# A nanobody interface with a GntR family transcriptional regulator

## The starting design

The starting design was a nanobody of 126 residues, modelled against a transcriptional regulator of the GntR family with its long CDR3 lying across the target's strands and neighbouring loops. All structures and binding effects described here were computed rather than measured, and may be mistaken.

Target sequence: MTTRPHFADIARELTEAIASGRYPVGSVLPTELELRDHYRTSRHTVRAALHELQQLGLVSRRKNAGTRVESARPRNEFRPTLASVDDLAQFGSEHLRLVQSAEVIVADRELAKTLQCAEGARFLRISSLRIDGGNARAPVGWTDVYIAPDYAEVADIAREQPDTLISALIEERYGHSIAEIQQGIQAVLVSDEMAKRLRVEPGTPALEIVRRYLDSAGKSFETSVSIHPAERFSVAMRLKRSNS

Starting nanobody: QVQLVESGGGLVQPGGSLRLSCAASGSLARVFRMGWYRQAPGKQRELVAHITRRGRIKYADSVKGRFTISRDNAKNTVYLQMNSLKPEDTAVYYCNEIRIYYDDSGDYNDEVIDSWGQGTQVTVSS

Computed backbone of the complex, before any changes:
């Protein structure tokens, strides 16, 4: 934790407070003095943060009338999907997991390649549908999650907490901490079997997403393989140029 | 069968308030998520707000800070408090719930049941 926040950190926190409704559209933010004292920073730093919010269209400023919230979200901001750990958590909260099976399997040569493990290694495979709200008739995907067989209780917990990522359950219960997610995406055609599960025609275009979750020691504690019909799912990423 | 009964709609002036209620005929113990959707004439039904069993809340951007969703498990009821109403909020508001029925046999044949109320009209005009 820094001892003195950068104005960008303050802007980020105020942006989230506006987005969450802590400062509703039409309301007036705390004064510059109040914000200075709250964040334990300089007046210059607070003004820089408020300027950032103004440039994003979130607030407006008038002489002697304070800073008013104008919008709950930045003007025309591109919304990436599946580009961060937070994006994955948001996806999980919006698309319910419906567990279909949980069984211990032995990795054959092809699966071992995907999981980057030894052939013959044992995993608990949790297979699930992802559904969008009340639309169980058009699942957004099917996901196979591979974890240590020692984590057998996770299948029941995942079933009971359909809006919580399995990786989050593992972090909470077994002390792994996500340091890195290696994500690969490729186009596939939906097989006959998967077409029945996803309620699409065989041969429908889909995205296959493989994610490997690594802890701070570099140890993989979860791999997932997801199939998403292209008509129901897309990936968007923001690529920014960095000079520092 | 679970039934959802909506109430609290009506005609209100801009800037006014209404409180919508949605009473479920059964216990909320199996309810994963309840929420409110709305549909204006000629438009698609859109999310307004939902609340999960664990208390996670989501609002549409257009209503953040003006609307508040809450639930009362003892009364099997979800509420939507709507403040600072605008003409753009005019729509039929529908209560929705999602229940999960777990298969007791140990096979993973769980069901997700999506239920909707009949809707209640909210009209904001002078």
């Amino acid at each position: 934790m820094t001892t003195r926040p950068h104005f960008a950190d303050i802007a980020r926190e105020l942006t989230e407070a506006i987005a969450s409704g802590r400062y509703p559209v039409g309301s007036v933010l705390p004064t510059e003095l109040e914000l200075r004292d709250h964040y334990r920073t300089s007046r210059h730093t607070v003004r820089a943060a408020l300027h950032e919010l103004q440039q994003l269209g979130l607030v407006s400023r008038r002489k002697n009338a304070g800073t008013r919230v104008e919008s709950a979200r930045p003007r025309n901001e591109f919304r990436p999907t599946l580009a961060s750990v937070d994006d994955l958590a948001q996806f999980g909260s919006e698309h319910l997991r419906l567990v279909q099976s949980a069984e211990v399997i032995v990795a054959d040569r092809e699966l071992a390649k995907t999981l980057q493990c030894a052939e013959g290694a044992r995993f608990l495979r949790i297979s699930s549908l992802r559904i969008d709200g009340g639309n169980a008739r058009a699942p957004v995907g099917w996901t196979d999650v591979y974890i240590a067989p020692d984590y057998a209780e996770v299948a029941d917990i995942a079933r009971e907490q359909p809006d919580t990522l399995i990786s989050a359950l593992i972090e909470e219960r077994y002390g792994h901490s996500i340091a890195e997610i290696q994500q690969g995406i490729q186009a596939v055609l939906v097989s006959d079997e998967m077409a029945k599960r996803l309620r699409v025609e065989p041969g429908t275009p889909a995205l296959e997403i493989v994610r490997r979750y690594l802890d701070s020691a570099g140890k993989s504690f979860e791999t997932s393989v997801s199939i998403h019909p292209a008509e129901r799912f897309s990936v968007a990423m923001r690529l920014k140029r960095s000079n520092s | 069968q679970v039934q959802l009964v909506e109430s609290g709609g009506g005609l209100v002036q801009p800037g006014g308030s209404l409180r919508l209620s949605c009473a479920a005929s059964g216990s909320l113990a199996r309810v994963f998520r309840m929420g409110w959707y709305r549909q204006a004439p000629g438009k698609q039904r859109e999310l307004v707000a939902h609340i999960t069993r664990r208390g996670r809340i989501k609002y549409a951007d257009s209503v953040k800070g003006r609307f508040t969703i809450s639930r009362d498990n003892a009364k099997n009821t979800v509420y939507l408090q709507m403040n600072s109403l605008k003409p753009e909020d005019t729509a039929v508001y529908y209560c929705n719930e999602i229940r999960i029925y777990y298969d007791d046999s140990g096979d993973y044949n769980d069901e997700v049941i999506d239920s909707w109320g009949q809707g209640t009209q909210v009209t904001v005009s002078s």

Residues are numbered sequentially along each chain, not by an antibody scheme. In CDR3, Y108 lay against target V99, Q100, S101 and R159, while Y102, D103 and D110 also converged on that arginine. Binder F32, I98 and V112 covered a hydrophobic patch formed by target L96, L98 and I131. Salt bridges joined binder K58 to target E94, and binder D61 to target R73 and R79. Each variant was made from, and compared with, the best design so far, termed the template.

## CDR3 along the target strand and glycine loop

The first variant changed I to H at position 98 and D to F at position 114. The isoleucine had touched target L96, G133 and G134, and the aspartate G134. These mutations in the binder were expected to lower affinity. In a shifted pose, H98 hydrogen-bonded to the G133 backbone and F114 rested on both glycines, which perhaps did not repay the lost hydrophobic contact with L96.

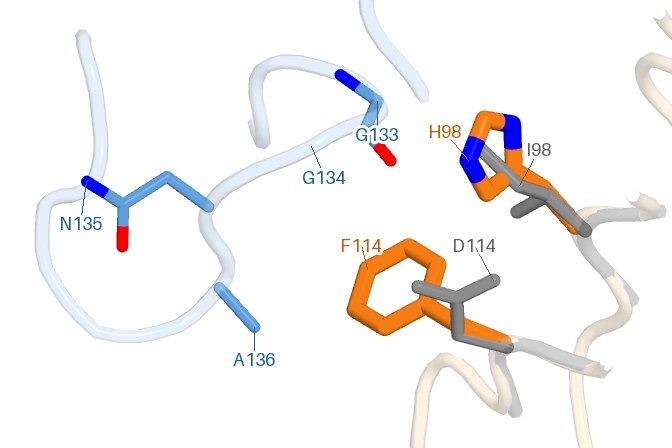
I to H at position 98 and D to F at position 114 near target G133 and G134, with the old binder overlaid on the new pose (old side chains gray, new orange, target blue). Here and below, any dashes link polar atoms that lie close in one sampled model; only those that persist from model to model count as bonds in the text.

Next came R to T at position 53, which had grazed target E160, and Y to T at position 108, which had covered target V99 to S101 and R159. The model suggested that affinity was lower than before. No reliable pose emerged, but threonine may have been too short to span the tyrosine's site.

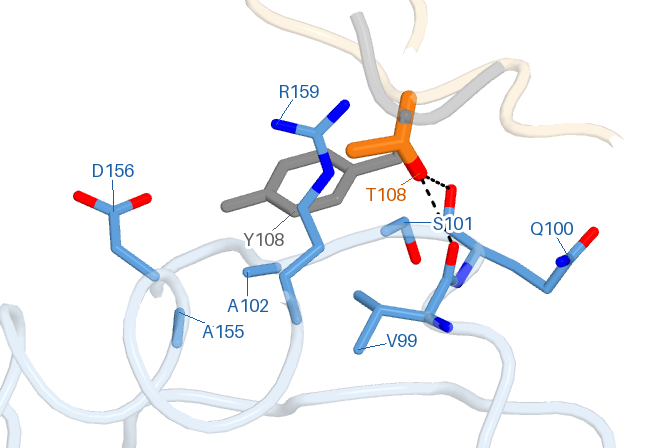
Y to T at position 108, beside target V99, Q100, S101 and R159.

Y to V at position 108 was paired with D to Y at position 114, altering the residues on that strand and on target G134. Relative to the template, the pair seemed to strongly disfavor complex formation in the model. The binder could not be placed with confidence, and reduced strand coverage was only one possible cause.

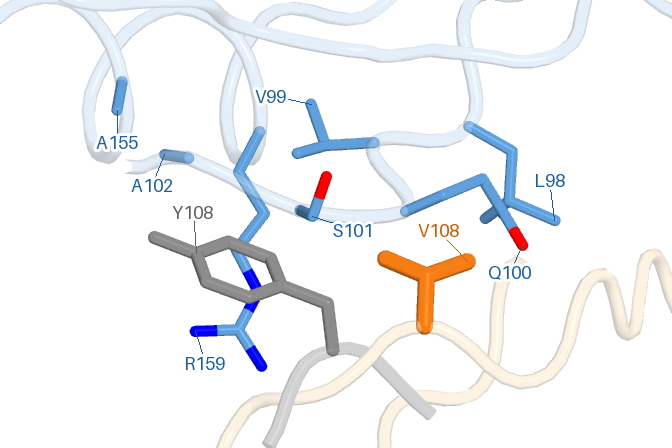
Y to V at position 108, overlaid on the earlier pose near target V99, Q100 and R159.

Another variant changed D to F at position 103 and D to Y at position 110. Both aspartates had held target R159, the former through a backbone hydrogen bond and the latter through a salt bridge. The mutations were expected to lower affinity sharply. The pose was uncertain, although removing negative charge around an arginine offered a plausible explanation.

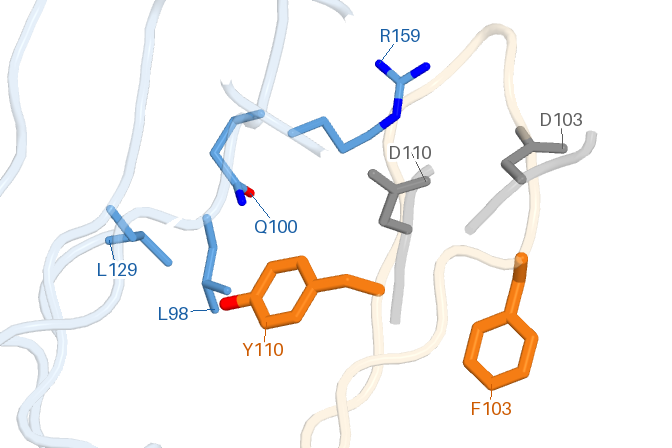
D to Y at position 110 and D to F at position 103, with target L98, Q100, L129 and R159.

## The strand and the loop around target D163

R to H at position 54 accompanied Y to D at position 108 and D to S at position 114. R54 had brushed target Q161, D163 and T164, while the others had touched the strand and G134, respectively. The model suggested much lower affinity than before and gave no dependable pose. A small, charged aspartate was probably a poor substitute for the aromatic ring, though its effect was not isolated.

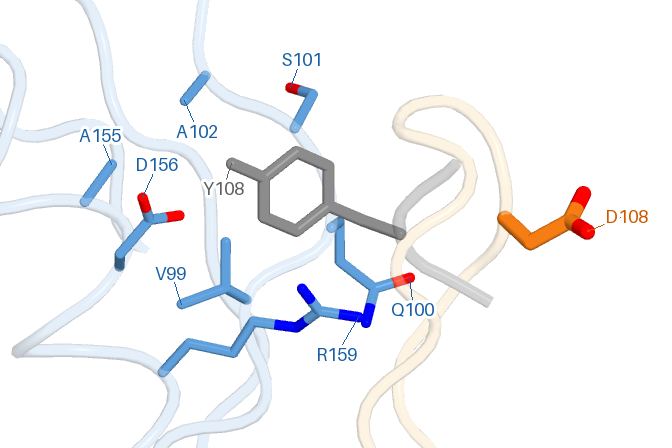
Y to D at position 108, overlaid on the earlier pose near target V99, Q100, S101 and R159.

The residues facing the D163 loop and the strand were also mutated from R to L at position 54 and from Y to F at position 108. Relative to the template, predicted complex formation seemed essentially unaffected. As the pose shifted, L54 settled against target D163, and binder R53 formed a salt bridge with that aspartate. F108 kept the tyrosine's contacts, suggesting that the hydroxyl was dispensable. Neither mutation was carried forward.

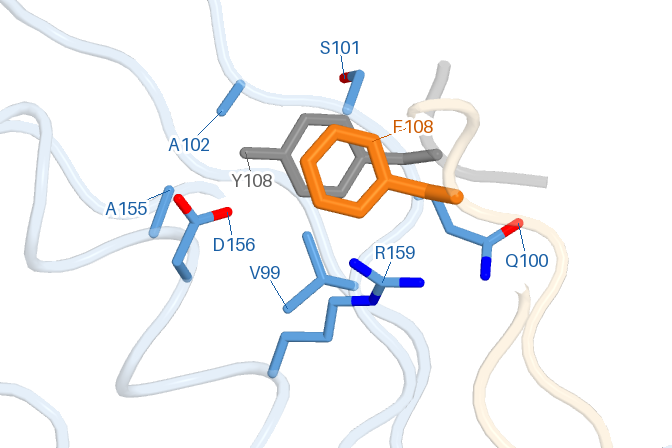
Y to F at position 108, beside target V99, Q100, S101 and R159.

R to T at position 54, at the edge of the D163 loop, was combined with D to R at position 114, which had met target G134. These mutations were expected to reduce affinity greatly. With no trustworthy pose, the contacts did not explain so large an effect.

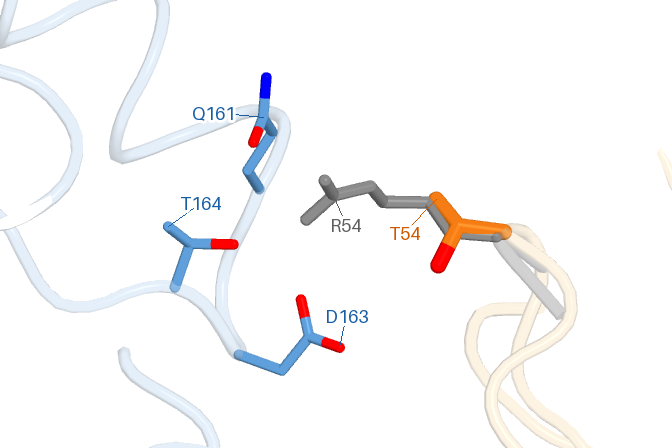
R to T at position 54, overlaid on the earlier pose near target Q161, D163 and T164.

## CDR1 and the hydrophobic patch

A further variant changed F to Y at position 32, K to Y at position 58 and V to A at position 112. On the target, F32 had contacted L96, P162 and D163, K58 had paired with E94, and V112 had touched L98 and I131. The model suggested that affinity stayed about where it was, and the template was retained. In a shifted pose, Y32 kept the ring's contacts and added a hydrogen bond to D163. This may have offset the lost salt bridge, the marginal contacts of Y58 and A112, and the loss of packing by binder R56 and D114.

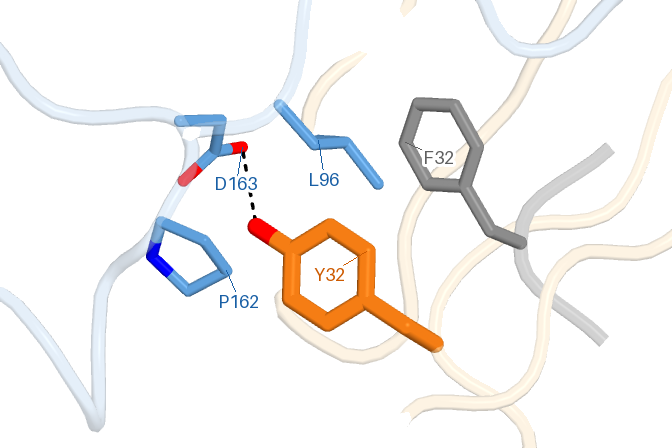
F to Y at position 32, with target L96, P162 and D163.

F to N at position 32 replaced the ring on target L96 and P162. It came with D to E at position 110 and D to F at position 107, where the aspartates had respectively salt-bridged and skimmed target R159. Relative to the template, the combination was predicted to strongly disfavor complex formation. No pose was well defined; lost hydrophobic surface or altered salt-bridge geometry could have contributed.

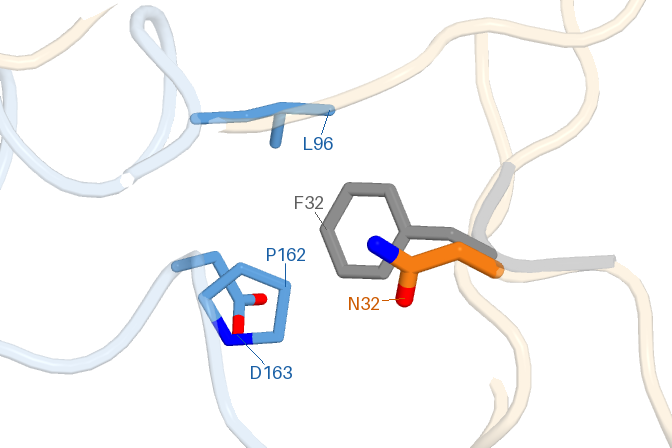
F to N at position 32, overlaid on the earlier pose near target L96, P162 and D163.

F to W at position 32 and Y to I at position 108 changed the rings on the hydrophobic patch and the strand together. They were expected to lower affinity, and the binder's placement was unresolved. Tryptophan may have crowded its site, or isoleucine, without help from a neighbour, may have left the strand uncovered.

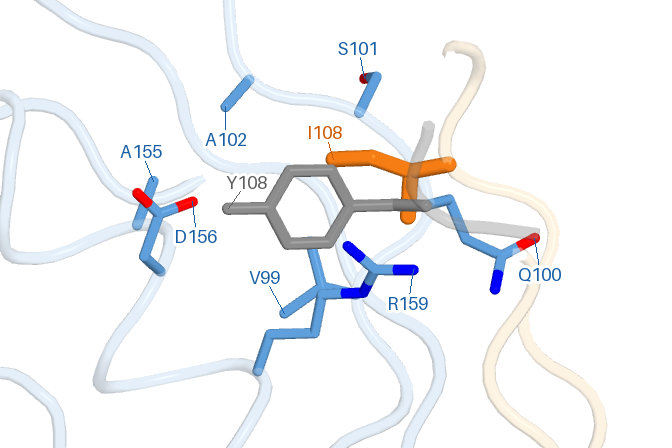
Y to I at position 108, beside target V99, Q100, S101 and R159.

The next variant combined F to R at position 32, D to Y at position 110 and V to W at position 112. The old residues' target partners had included L96, R159 and L98, respectively. The model suggested far lower affinity, without a credible pose. Charge and bulk on the hydrophobic patch, along with the missing salt bridge, were plausible but inseparable causes.

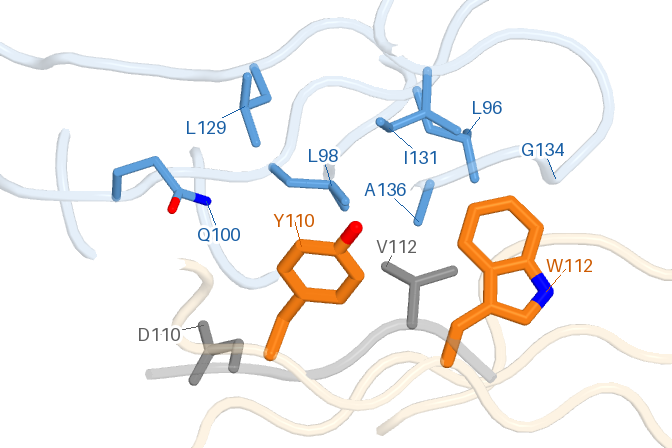
V to W at position 112 and D to Y at position 110, with target L96, L98, Q100 and I131.

## The helix carrying target S93 and E94

R to W at position 33 was made with R to Y at position 56. R33 had only brushed target S93, E94 and G133, whereas R56 had rested on S93. Relative to the template, the pair seemed to favor complex formation in the model, and this variant became the template. The pose shifted, placing W33 against target E94 and Y56 along A89, Q90 and S93. Binder T52 met S93 and E94, hydrogen-bonding to the serine. Broader packing on the helix apparently outweighed the loss of binder K58's salt bridge and D114's contact with target G134.

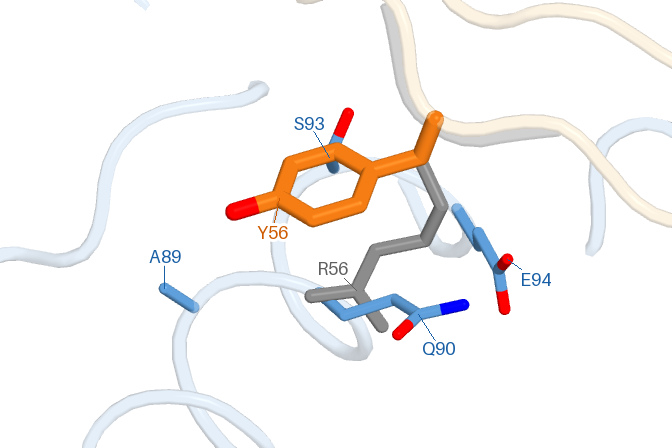
R to Y at position 56 near target A89, Q90, S93 and E94, with the old binder overlaid on the new pose.

Y to K at position 56 then replaced that helix-facing tyrosine, alongside Y to F at position 102, which had lain against target R159 and E160. These mutations were expected to raise affinity, and both were kept. In another shifted pose, F102 preserved its packing, while K56 touched target S93 and hydrogen-bonded to the D163 backbone. Binder W33 reached target L96, and binder Y37 and H50 bonded to the backbones of target G133 and S93, respectively. Binder F32 lost L96 and D163, and T52 lost its bond to S93. Lysine plausibly suited the acidic surroundings, although the gain could have reflected the wider rearrangement.

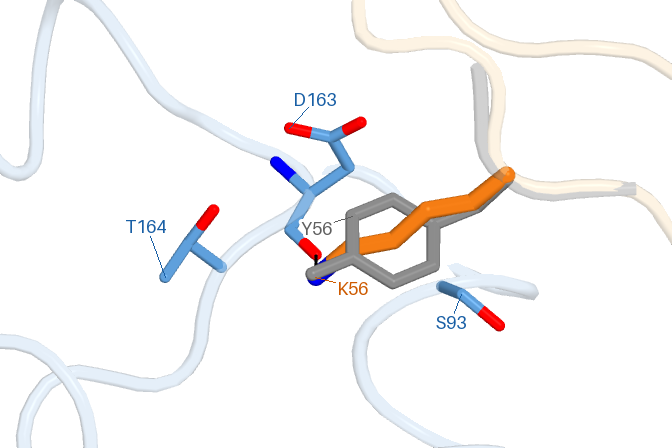
Y to K at position 56 near target S93, D163 and T164, with the old binder overlaid on the new pose.

## The interface rim and the middle of CDR3

R to N at position 30 and D to G at position 104 altered residues without persistent target contacts. They came with D to T at position 114, where the aspartate now lay against target A136 and hydrogen-bonded to its backbone. The model suggested higher affinity than before, and all three entered the template. N30 and G104 also lacked steady contacts, and T114 only grazed A136. Binder Y37 moved its hydrogen bond from the backbone of target G133 to that of G134, binder N96 did the reverse, and binder K64 stopped packing against target R73. These small changes did not clearly explain the gain.

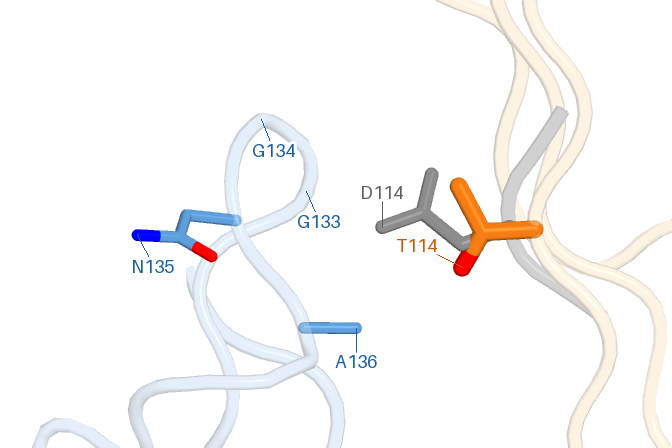
D to T at position 114, beside target G133, G134, N135 and A136.

D to P at position 107 was paired with Y to I at position 108. D107 had lightly touched target Q100, while Y108 had spanned V99 to A102 and R159. Relative to the template, modelled complex formation seemed about unchanged, and the pair was not adopted. I108 scarcely reached Q100, but P107 took up contacts with V99, Q100 and R159, probably compensating for the missing tyrosine. Elsewhere, the backbones of binder R54 and G106 bonded to target D163 and R159, respectively, and binder I100 met target P162. Binder D61 lost its packing on target R73 and its salt bridge to R79, while binder K58 no longer lay near the like charge of R79.

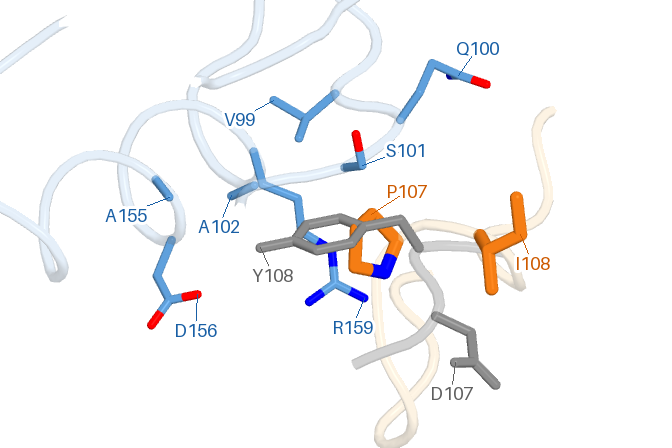
Y to I at position 108 and D to P at position 107, with target V99, Q100, S101 and R159.

## The assembled interface

The best design carried N30, W33, K56, F102, G104 and T114, and was predicted to bind far better than the starting nanobody.

Final sequence: QVQLVESGGGLVQPGGSLRLSCAASGSLANVFWMGWYRQAPGKQRELVAHITRRGKIKYADSVKGRFTISRDNAKNTVYLQMNSLKPEDTAVYYCNEIRIYFDGSGDYNDEVITSWGQGTQVTVSS

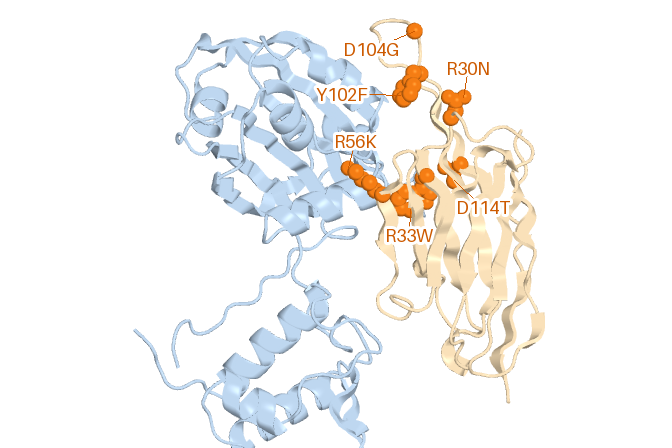
The whole final complex, with the target pale blue, the binder pale orange and side chains differing from the start as orange spheres.

The predictions favored a binder that engaged the S93 helix while covering the strand and R159. Near the helix, they favored tryptophan at binder position 33, against target E94 and L96, and lysine at 56, between target S93 and D163. Around target R159, they favored aromatic rings at binder positions 102 and 108, a backbone hydrogen bond from 103 and aspartate at 110. Phenylalanine or tyrosine at 32 and aliphatic side chains at 98 and 112 suited the hydrophobic surface, while binder K58 and D61 supplied salt bridges.

The predictions argued against replacing binder D110, placing asparagine, arginine or tryptophan at 32, or removing the ring at 108 unless a neighbour took over its contacts. Large side chains at 114 also appeared only in variants predicted to bind less well. Because every variant combined mutations, these preferences remained inferences about positions acting together.